# Side-chain replacements in a minibinder against a DUF2294 family protein

The target was a DUF2294 family protein from an Anaerolineales bacterium.

Target sequence: MGDELVLADDVLTAVAADVLSAWQRNHGTENGRAHTVVGPEEIVVVIEDAFSRGELALAAQQPDDPLFARYVQQLLQHVCTEQRARLAVATGRPVVSTGVTTDPAAGWAICFFKLGKR

Starting binder sequence: MTEKELKKILLFAVELVKERAEKYGKSQEEVLKENKGSPYAETLKFRIKNFIKGLAESEEEIEEYIKEFLEFLKENFKEIYELIN

Computed backbone of the complex, before any changes:
């Protein structure tokens, strides 16, 4: 069992649900589904079908639009930051960094959390 | 903000209204009329503000850009202006 992160399935499900709910609330949609992937010191939450039809329509009309890309990245970063405290409680480890990536064409929004030592 | 940026923010707002209209089987005009003072209007305003934040470097710029956009709306799409202001 070393220093590797081990979490119960119900904790993983709750983390995914909480991140998804925060995304939907800040995004103003009910779209999406999420799951959690756990590494030795990492938690990754993947949100699928993350974008609304209106957002996909906007993205399709102007695929190289930096404003839309900044909007989605800023929104997801806010979501990840908002969730740091909950993850620290759920895992018993501090969240030492966060990262985000999105692929609107593929419908993904991904939150990355790096955990520190207990 | 440039006129190109203002038009892009307007396009975002219009696409969100279209989205709502499609979801509830209503015309865009019906969405705009029926939702004055509603939670949808607050959500639309919130999403527009977040979109504008992508242009800004500070909280002061965000407020200034929102003001510029509202003036642009008043002249270019009064019904959305009335819905979110």
């Amino acid at each position: 069992m070393g220093d590797e992160l081990v979490l119960a399935d119900d904790v993983l499900t709750a983390v995914a649900a909480d991140v998804l709910s925060a995304w939907q609330r800040n995004h103003g949609t009910e779209n999406g589904r999420a799951h959690t992937v756990v590494g030795p010191e990492e938690i990754v939450v993947v949100i699928e079908d993350a974008f609304s039809r209106g957002e996909l329509a906007l993205a399709a009309q102007q695929p190289d639009d930096p404003l839309f890309a900044r909007y989605v990245q800023q929104l997801l970063q806010h979501v990840c930051t908002e969730q740091r405290a909950r993850l620290a409680v759920a895992t018993g480890r501090p969240v030492v960094s966060t990262g985000v990536t999105t692929d609107p064409a593929a419908g993904w929004a991904i939150c990355f959390f790096k955990l520190g030592k207990r | 903000m440039t006129e190109k940026e203002l038009k892009k923010i307007l396009l975002f707002a219009v696409e969100l209204v279209k989205e709502r209209a499609e979801k509830y089987g209503k015309s865009q005009e019906e969405v705009l009329k029926e939702n004055k003072g509603s939670p949808y209007a607050e959500t639309l305003k919130f999403r527009i503000k977040n979109f504008i934040k992508g242009l800004a470097e500070s909280e002061e710029e965000i407020e200034e850009y929102i003001k510029e956009f509202l003036e642009f709306l008043k002249e270019n799409f009064k019904e959305i202006y009335e819905l979110i202001n």

Nothing here was measured experimentally; the structures and the effects on binding are all computational predictions.

## Round 1: E15->T

The E15->T variant was predicted to bind less strongly than the starting design, which served as the first template. E15, in the binder's first helix, had rested against target G54 and hydrogen-bonded to target Q61. With threonine there, the complex could not be modelled reliably. Threonine branches close to the backbone and is a poorer helix former, so it may have struggled to present a polar group to Q61. The template was kept.

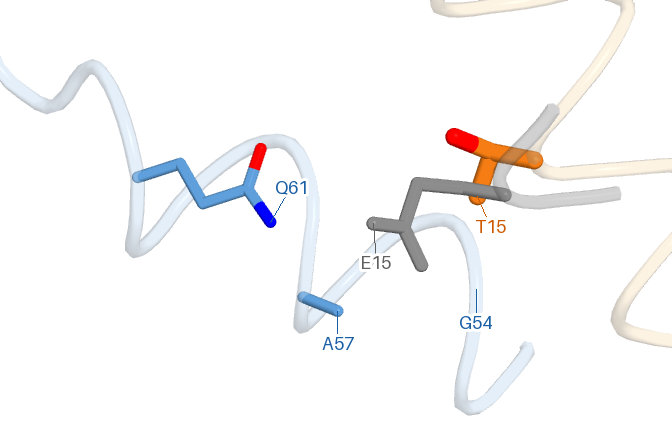
The E15->T replacement beside target G54, A57 and Q61, with the old side chain in gray, the new one in orange and target residues in blue. These views use one predicted model apiece and draw its polar contacts as dashes; a bond that most other predictions lack is treated as absent in the text.

## Round 2: F12->L

When F12->L was introduced into the template, predicted binding declined. F12, also in the first helix, had leaned on target L58, and the leucine variant had no dependable placement on the target. Leucine is still hydrophobic, so I suspect that the size and flat shape of the phenyl ring mattered here. F12 stayed.

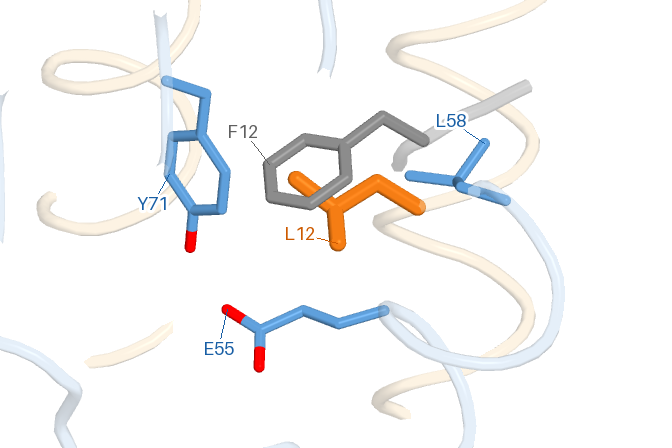
The F12->L replacement with target E55, L58 and Y71.

## Round 3: L55->Q

Engineered into the template, L55->Q loosened binding in the prediction. L55, in the binder's third helix, had made a leucine-to-leucine contact with target L67. The variant's position on the target was uncertain, but a polar amide would plausibly be a poor partner for that nonpolar side chain. The replacement was dropped.

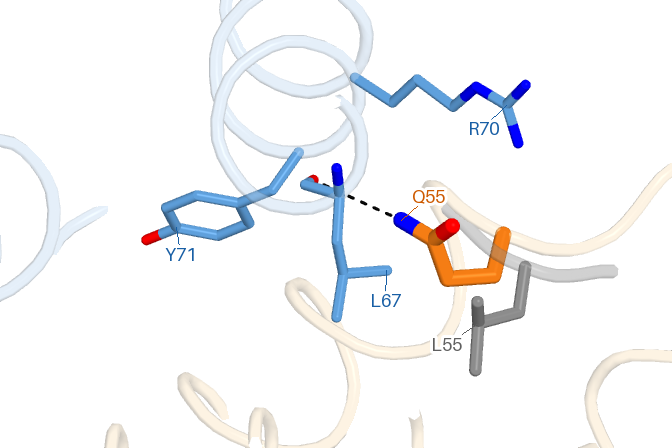
The L55->Q replacement with target L67, R70 and Y71.

## Round 4: K53->L

K53->L, when placed in the template, shifted computed binding unfavorably. This third-helix lysine had only grazed target Q74, yet the leucine variant gave no trustworthy model of the complex. So slight a contact does not explain the loss. The starting design remained the template.

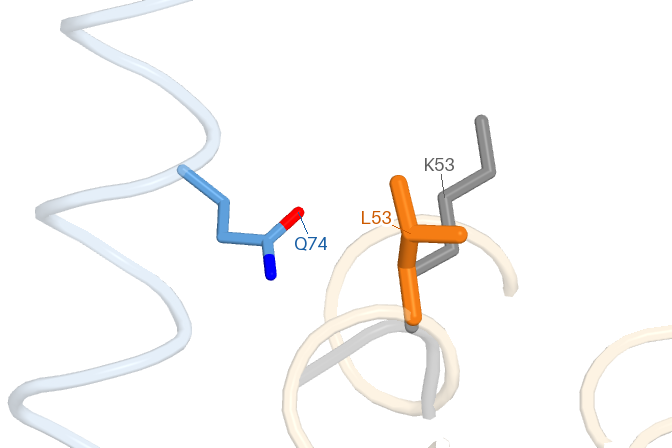
The K53->L replacement with target Q74.

## Round 5: G54->S

Given G54->S, the variant was expected to surpass the template in binding by a wide margin. The binder's G54, in the third helix, had only brushed target L67, R70 and Q74. Serine settled against target Y71 and made a hydrogen bond with target R70 that involved the backbone.

The surrounding contacts shifted too. Binder E15 came against target L58, while binder K8, F51 and L55 lost their packing with target Q62, L58 and L67, respectively. My reading is that serine filled a small space beside Y71 and seated the helix a little differently. G54->S was carried forward in the new template.

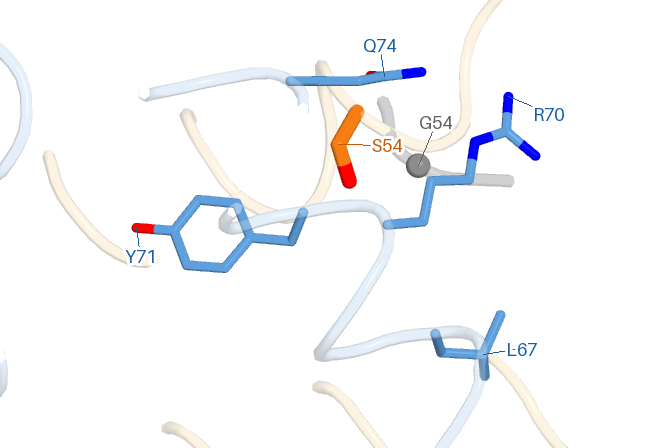
The G54->S replacement with target L67, R70, Y71 and Q74.

## Round 6: S54->A

Judged against the template, S54->A conferred greatly diminished predicted binding. Alanine kept both the Y71 contact and the backbone hydrogen bond with target R70, and added another with target Q74. Elsewhere, binder R47 bonded to the backbone of target H27 and binder L55 returned to target L67, while binder E15 left target L58.

These contacts do not account for so large a drop. Alanine favors helices more than serine does, so simply stiffening the helix was probably not what serine had contributed. Its hydroxyl may have suited the polar surroundings of R70 and Q74. S54 was retained.

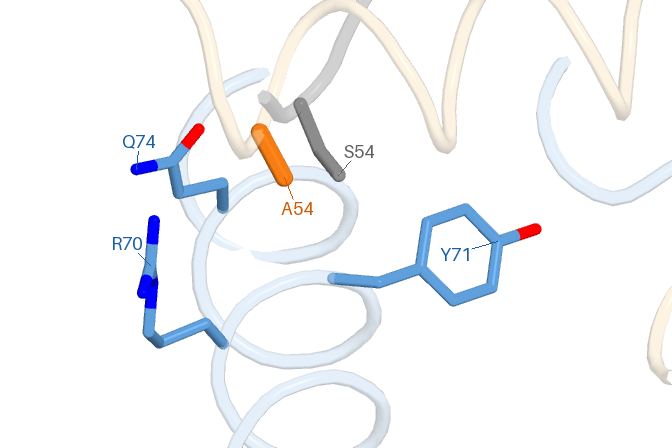
The S54->A replacement with target R70, Y71 and Q74.

## Round 7: K53->R and S54->A

The variant with K53->R and S54->A was predicted to bind far less strongly than the template. Binder K53 had made no lasting contact with the target, whereas S54 had engaged target R70 and Y71. The new pair could not be placed with any certainty. Since alanine had already done badly alone, little could be concluded about arginine beyond its failure to compensate. Neither replacement was kept.

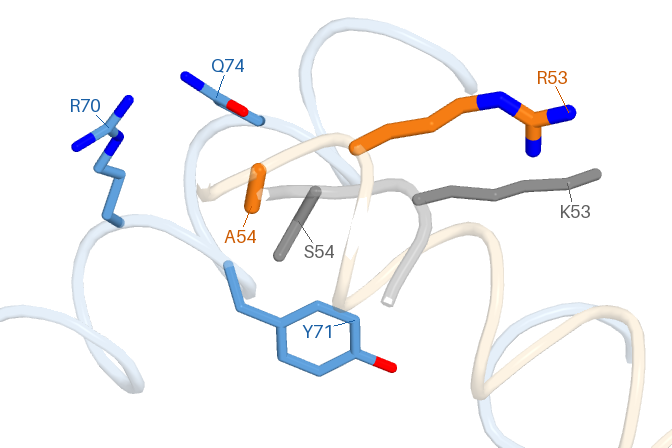
The K53->R and S54->A replacements with target R70, Y71 and Q74.

## Round 8: F12->W

When F12->W was introduced into the template, modelled binding declined sharply. Binder F12 by now lay against target L58 and Y71, and tryptophan left the binding mode unresolved. With the smaller leucine and the larger indole both disfavored, the site seemed closely matched to a phenyl ring. The template was unchanged.

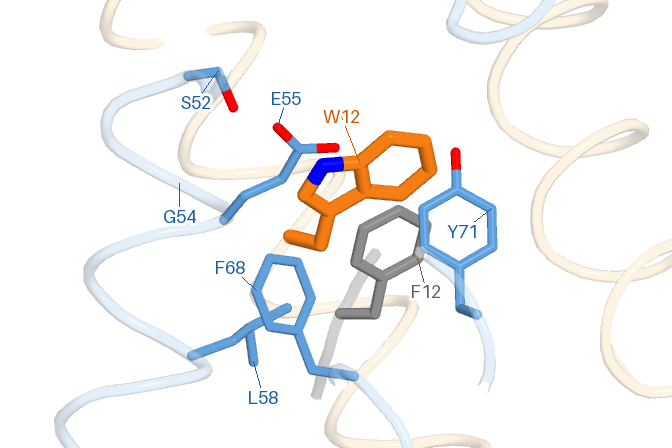
The F12->W replacement among target residues including L58, F68 and Y71.

## Round 9: T43->N and F51->Y

Engineered together into the template, T43->N and F51->Y loosened predicted binding. Both sat in the binder's third helix. T43 had merely skimmed G28, in a target loop, whereas asparagine hydrogen-bonded to that residue's backbone. Y51 kept the phenylalanine's contacts with target L67, F68 and Y71 and also reached L58.

Binder S54 and L55 gained packing with target R70 and L67, respectively, but binder E5 lost target L67 and binder K8 lost its hydrogen bond to target Q62. This round alone could not apportion the result between the two replacements, and the pair was set aside.

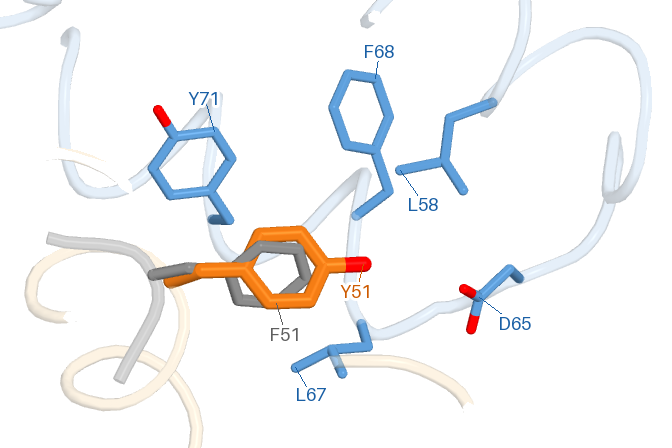
The F51->Y replacement with target L58, D65, L67, F68 and Y71.

## Round 10: F12->Q and E22->R

F12->Q and E22->R, when placed in the template, shifted computed binding very unfavorably. Binder F12 had contacted target L58 and Y71, and E22, farther along the first helix, had formed a salt bridge with target R53. No convincing complex emerged for the variant. Glutamine made a hydrophobic contact polar, and arginine put a positive charge opposite another. Either could have been responsible, and neither was carried forward.

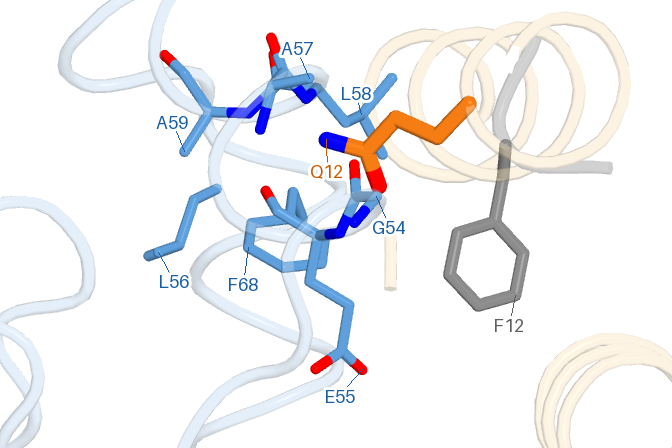
The F12->Q replacement, with the variant laid onto the earlier design's pose, near target residues including E55, L58 and F68.

## Round 11: E15->N

Given E15->N, the variant was expected to fall far short of the template in binding. Like glutamate, asparagine lay against target G54 and hydrogen-bonded to target Q61, but it no longer touched target L58. The shorter side chain may have covered that leucine less well, though this seems too small a difference to explain the size of the effect. E15 stayed in the template.

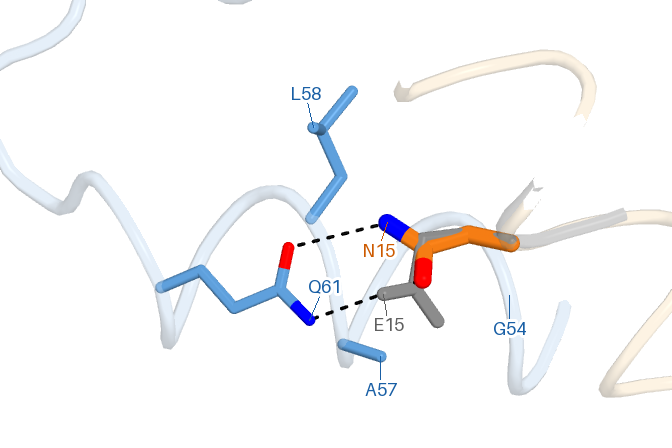
The E15->N replacement with target G54, A57, L58 and Q61.

## Round 12: S54->A and I80->L

Judged against the template, S54->A with I80->L conferred much weaker predicted binding. Position 80, in the binder's fifth helix, had no persistent target contact with either side chain. A54 preserved the serine's interactions, added a backbone hydrogen bond with target Q74 and pressed against target R70.

Binder L11 gained target Q61 and binder R47 gained target H27. Against that, binder E5 and E15 came away from target L67 and L58, respectively, and the K8 hydrogen bond to target Q62 was lost. The result resembled that of alanine alone, so there was no need to blame L80. Both replacements were discarded.

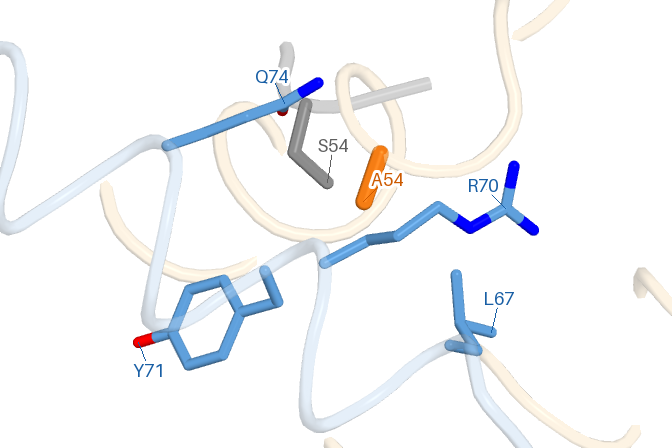
The S54->A replacement with target L67, R70, Y71 and Q74.

## Round 13: F51->Y

The F51->Y variant was predicted to bind much less strongly than the template. As in round 9, tyrosine added target L58 to the ring's contacts with L67, F68 and Y71, and binder L55 regained L67. Again binder E5 lost target L67 and binder K8 lost its hydrogen bond to target Q62.

The hydroxyl found no hydrogen-bonding partner on the target, so it may have been costly to bury in this hydrophobic patch, and it may have nudged the first helix aside. The loss had been milder with T43->N present, which hinted that N43 helped. F51 was retained.

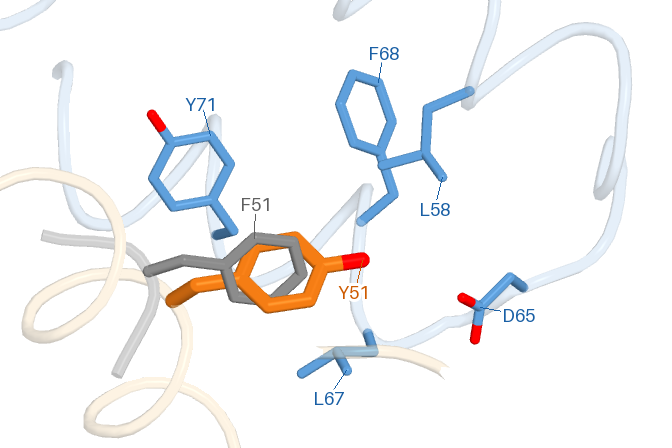
The F51->Y replacement with target L58, D65, L67, F68 and Y71.

## Round 14: L11->N and N50->V

When L11->N and N50->V were introduced into the template, predicted binding fell steeply. In the first helix, binder position 11 exchanged hydrophobic contact with target L58 for a hydrogen bond to target Q61. In the third, binder position 50 gave up its hydrogen bond to the backbone of target N26, kept Y71 and reached Q74 and L75.

Binder F46 gained target L75 and H78, and binder K23 formed a salt bridge with target E30, while binder E5 and K8 lost L67 and K8 lost its bond to Q62. The binder appeared to have shifted toward a less favorable position, although I could not assign that to either replacement. The template stood.

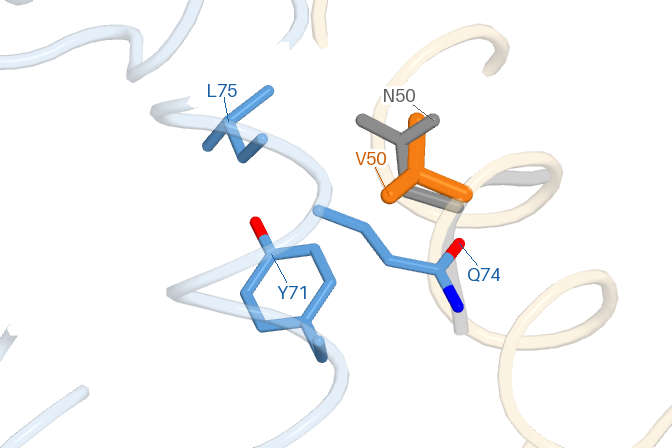
The N50->V replacement, with the old binder laid onto the new pose, beside target Y71, Q74 and L75.

## Round 15: F46->Q

Engineered into the template, F46->Q greatly loosened binding in the prediction. F46, in the binder's third helix, had lain over target N26 and G28, where a helix gives way to a loop. The glutamine variant could not be positioned reliably. Glycine leaves the backbone exposed, and a flat ring probably covered that surface better than a flexible polar chain could. F46 stayed.

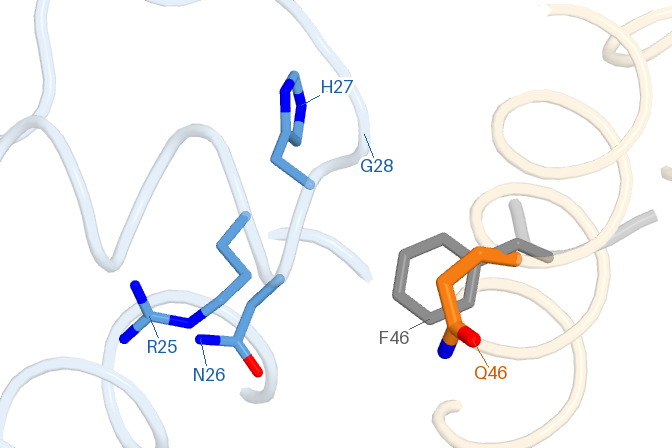
The F46->Q replacement with target R25, N26, H27 and G28.

## Round 16: E15->N and T43->N

E15->N and T43->N, when placed together in the template, shifted predicted binding favorably. Binder N15 kept the hydrogen bond to target Q61 and the contact with target G54, and this time held on to L58 as well. Binder N43 again turned a glancing contact into a hydrogen bond with the backbone of target G28, and binder K8 regained its packing with target Q62.

E15->N alone had been strongly unfavorable, so adding T43->N made the difference in that background. Securing the G28 loop may have seated the binder so that the shorter N15 could still reach L58. T43->N was never tried alone, which left open whether N15 contributed or was merely tolerated. Both replacements were carried forward.

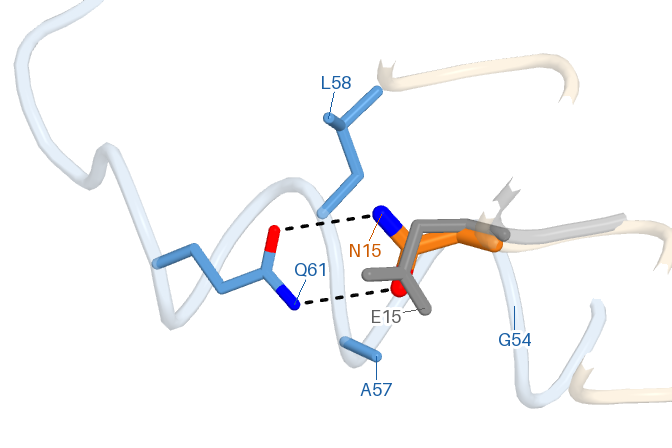
The E15->N replacement with target G54, A57, L58 and Q61.

## The final design

The best design carried E15->N, T43->N and G54->S. It was predicted to bind far better than the starting design, and its interface was modelled with confidence.

Final binder sequence: MTEKELKKILLFAVNLVKERAEKYGKSQEEVLKENKGSPYAENLKFRIKNFIKSLAESEEEIEEYIKEFLEFLKENFKEIYELIN

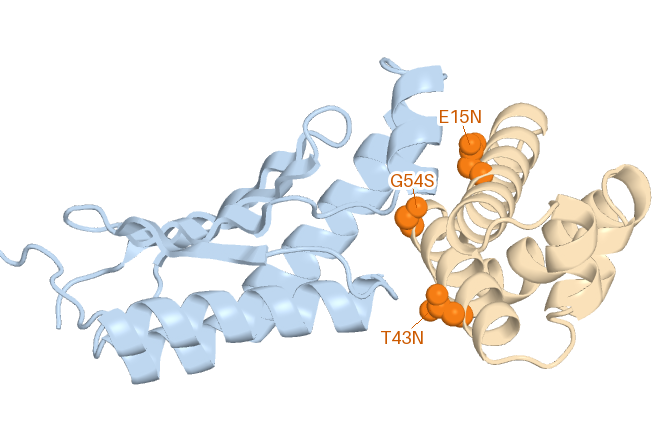
The whole final complex, with the target in pale blue, the binder in pale orange and the side chains that differ from the start as orange spheres.

## What the predictions favored at this target

The predictions favored a binder whose first and third helices covered the hydrophobic patch of target L58, L67, F68 and Y71. Phenylalanine was preferred at binder positions 12 and 51, with L11 alongside on L58, and at position 46 over target N26 and G28. Binder position 54, against target Y71, did best with serine, well ahead of glycine or alanine.

Polar contacts surrounded this patch. In the final model, binder K8 paired with target D65 and Q62, E19 with S52 and the G54 backbone, E22 with R53, and R47 with E55 and S52. Most of these were never varied, so their individual importance remained untested. Asparagines at binder positions 43 and 50 bonded to the target backbone at G28 and N26. Binder position 15 suited a side chain able to reach both Q61 and L58, either glutamate or, when accompanied by N43, asparagine.

The predictions argued against resizing F12, adding a hydroxyl to F51, putting glutamine in place of F46 or L55, and using threonine at position 15 or leucine at position 53. Extra contacts were a poor guide by themselves, since several variants gained them and were still predicted to bind less well.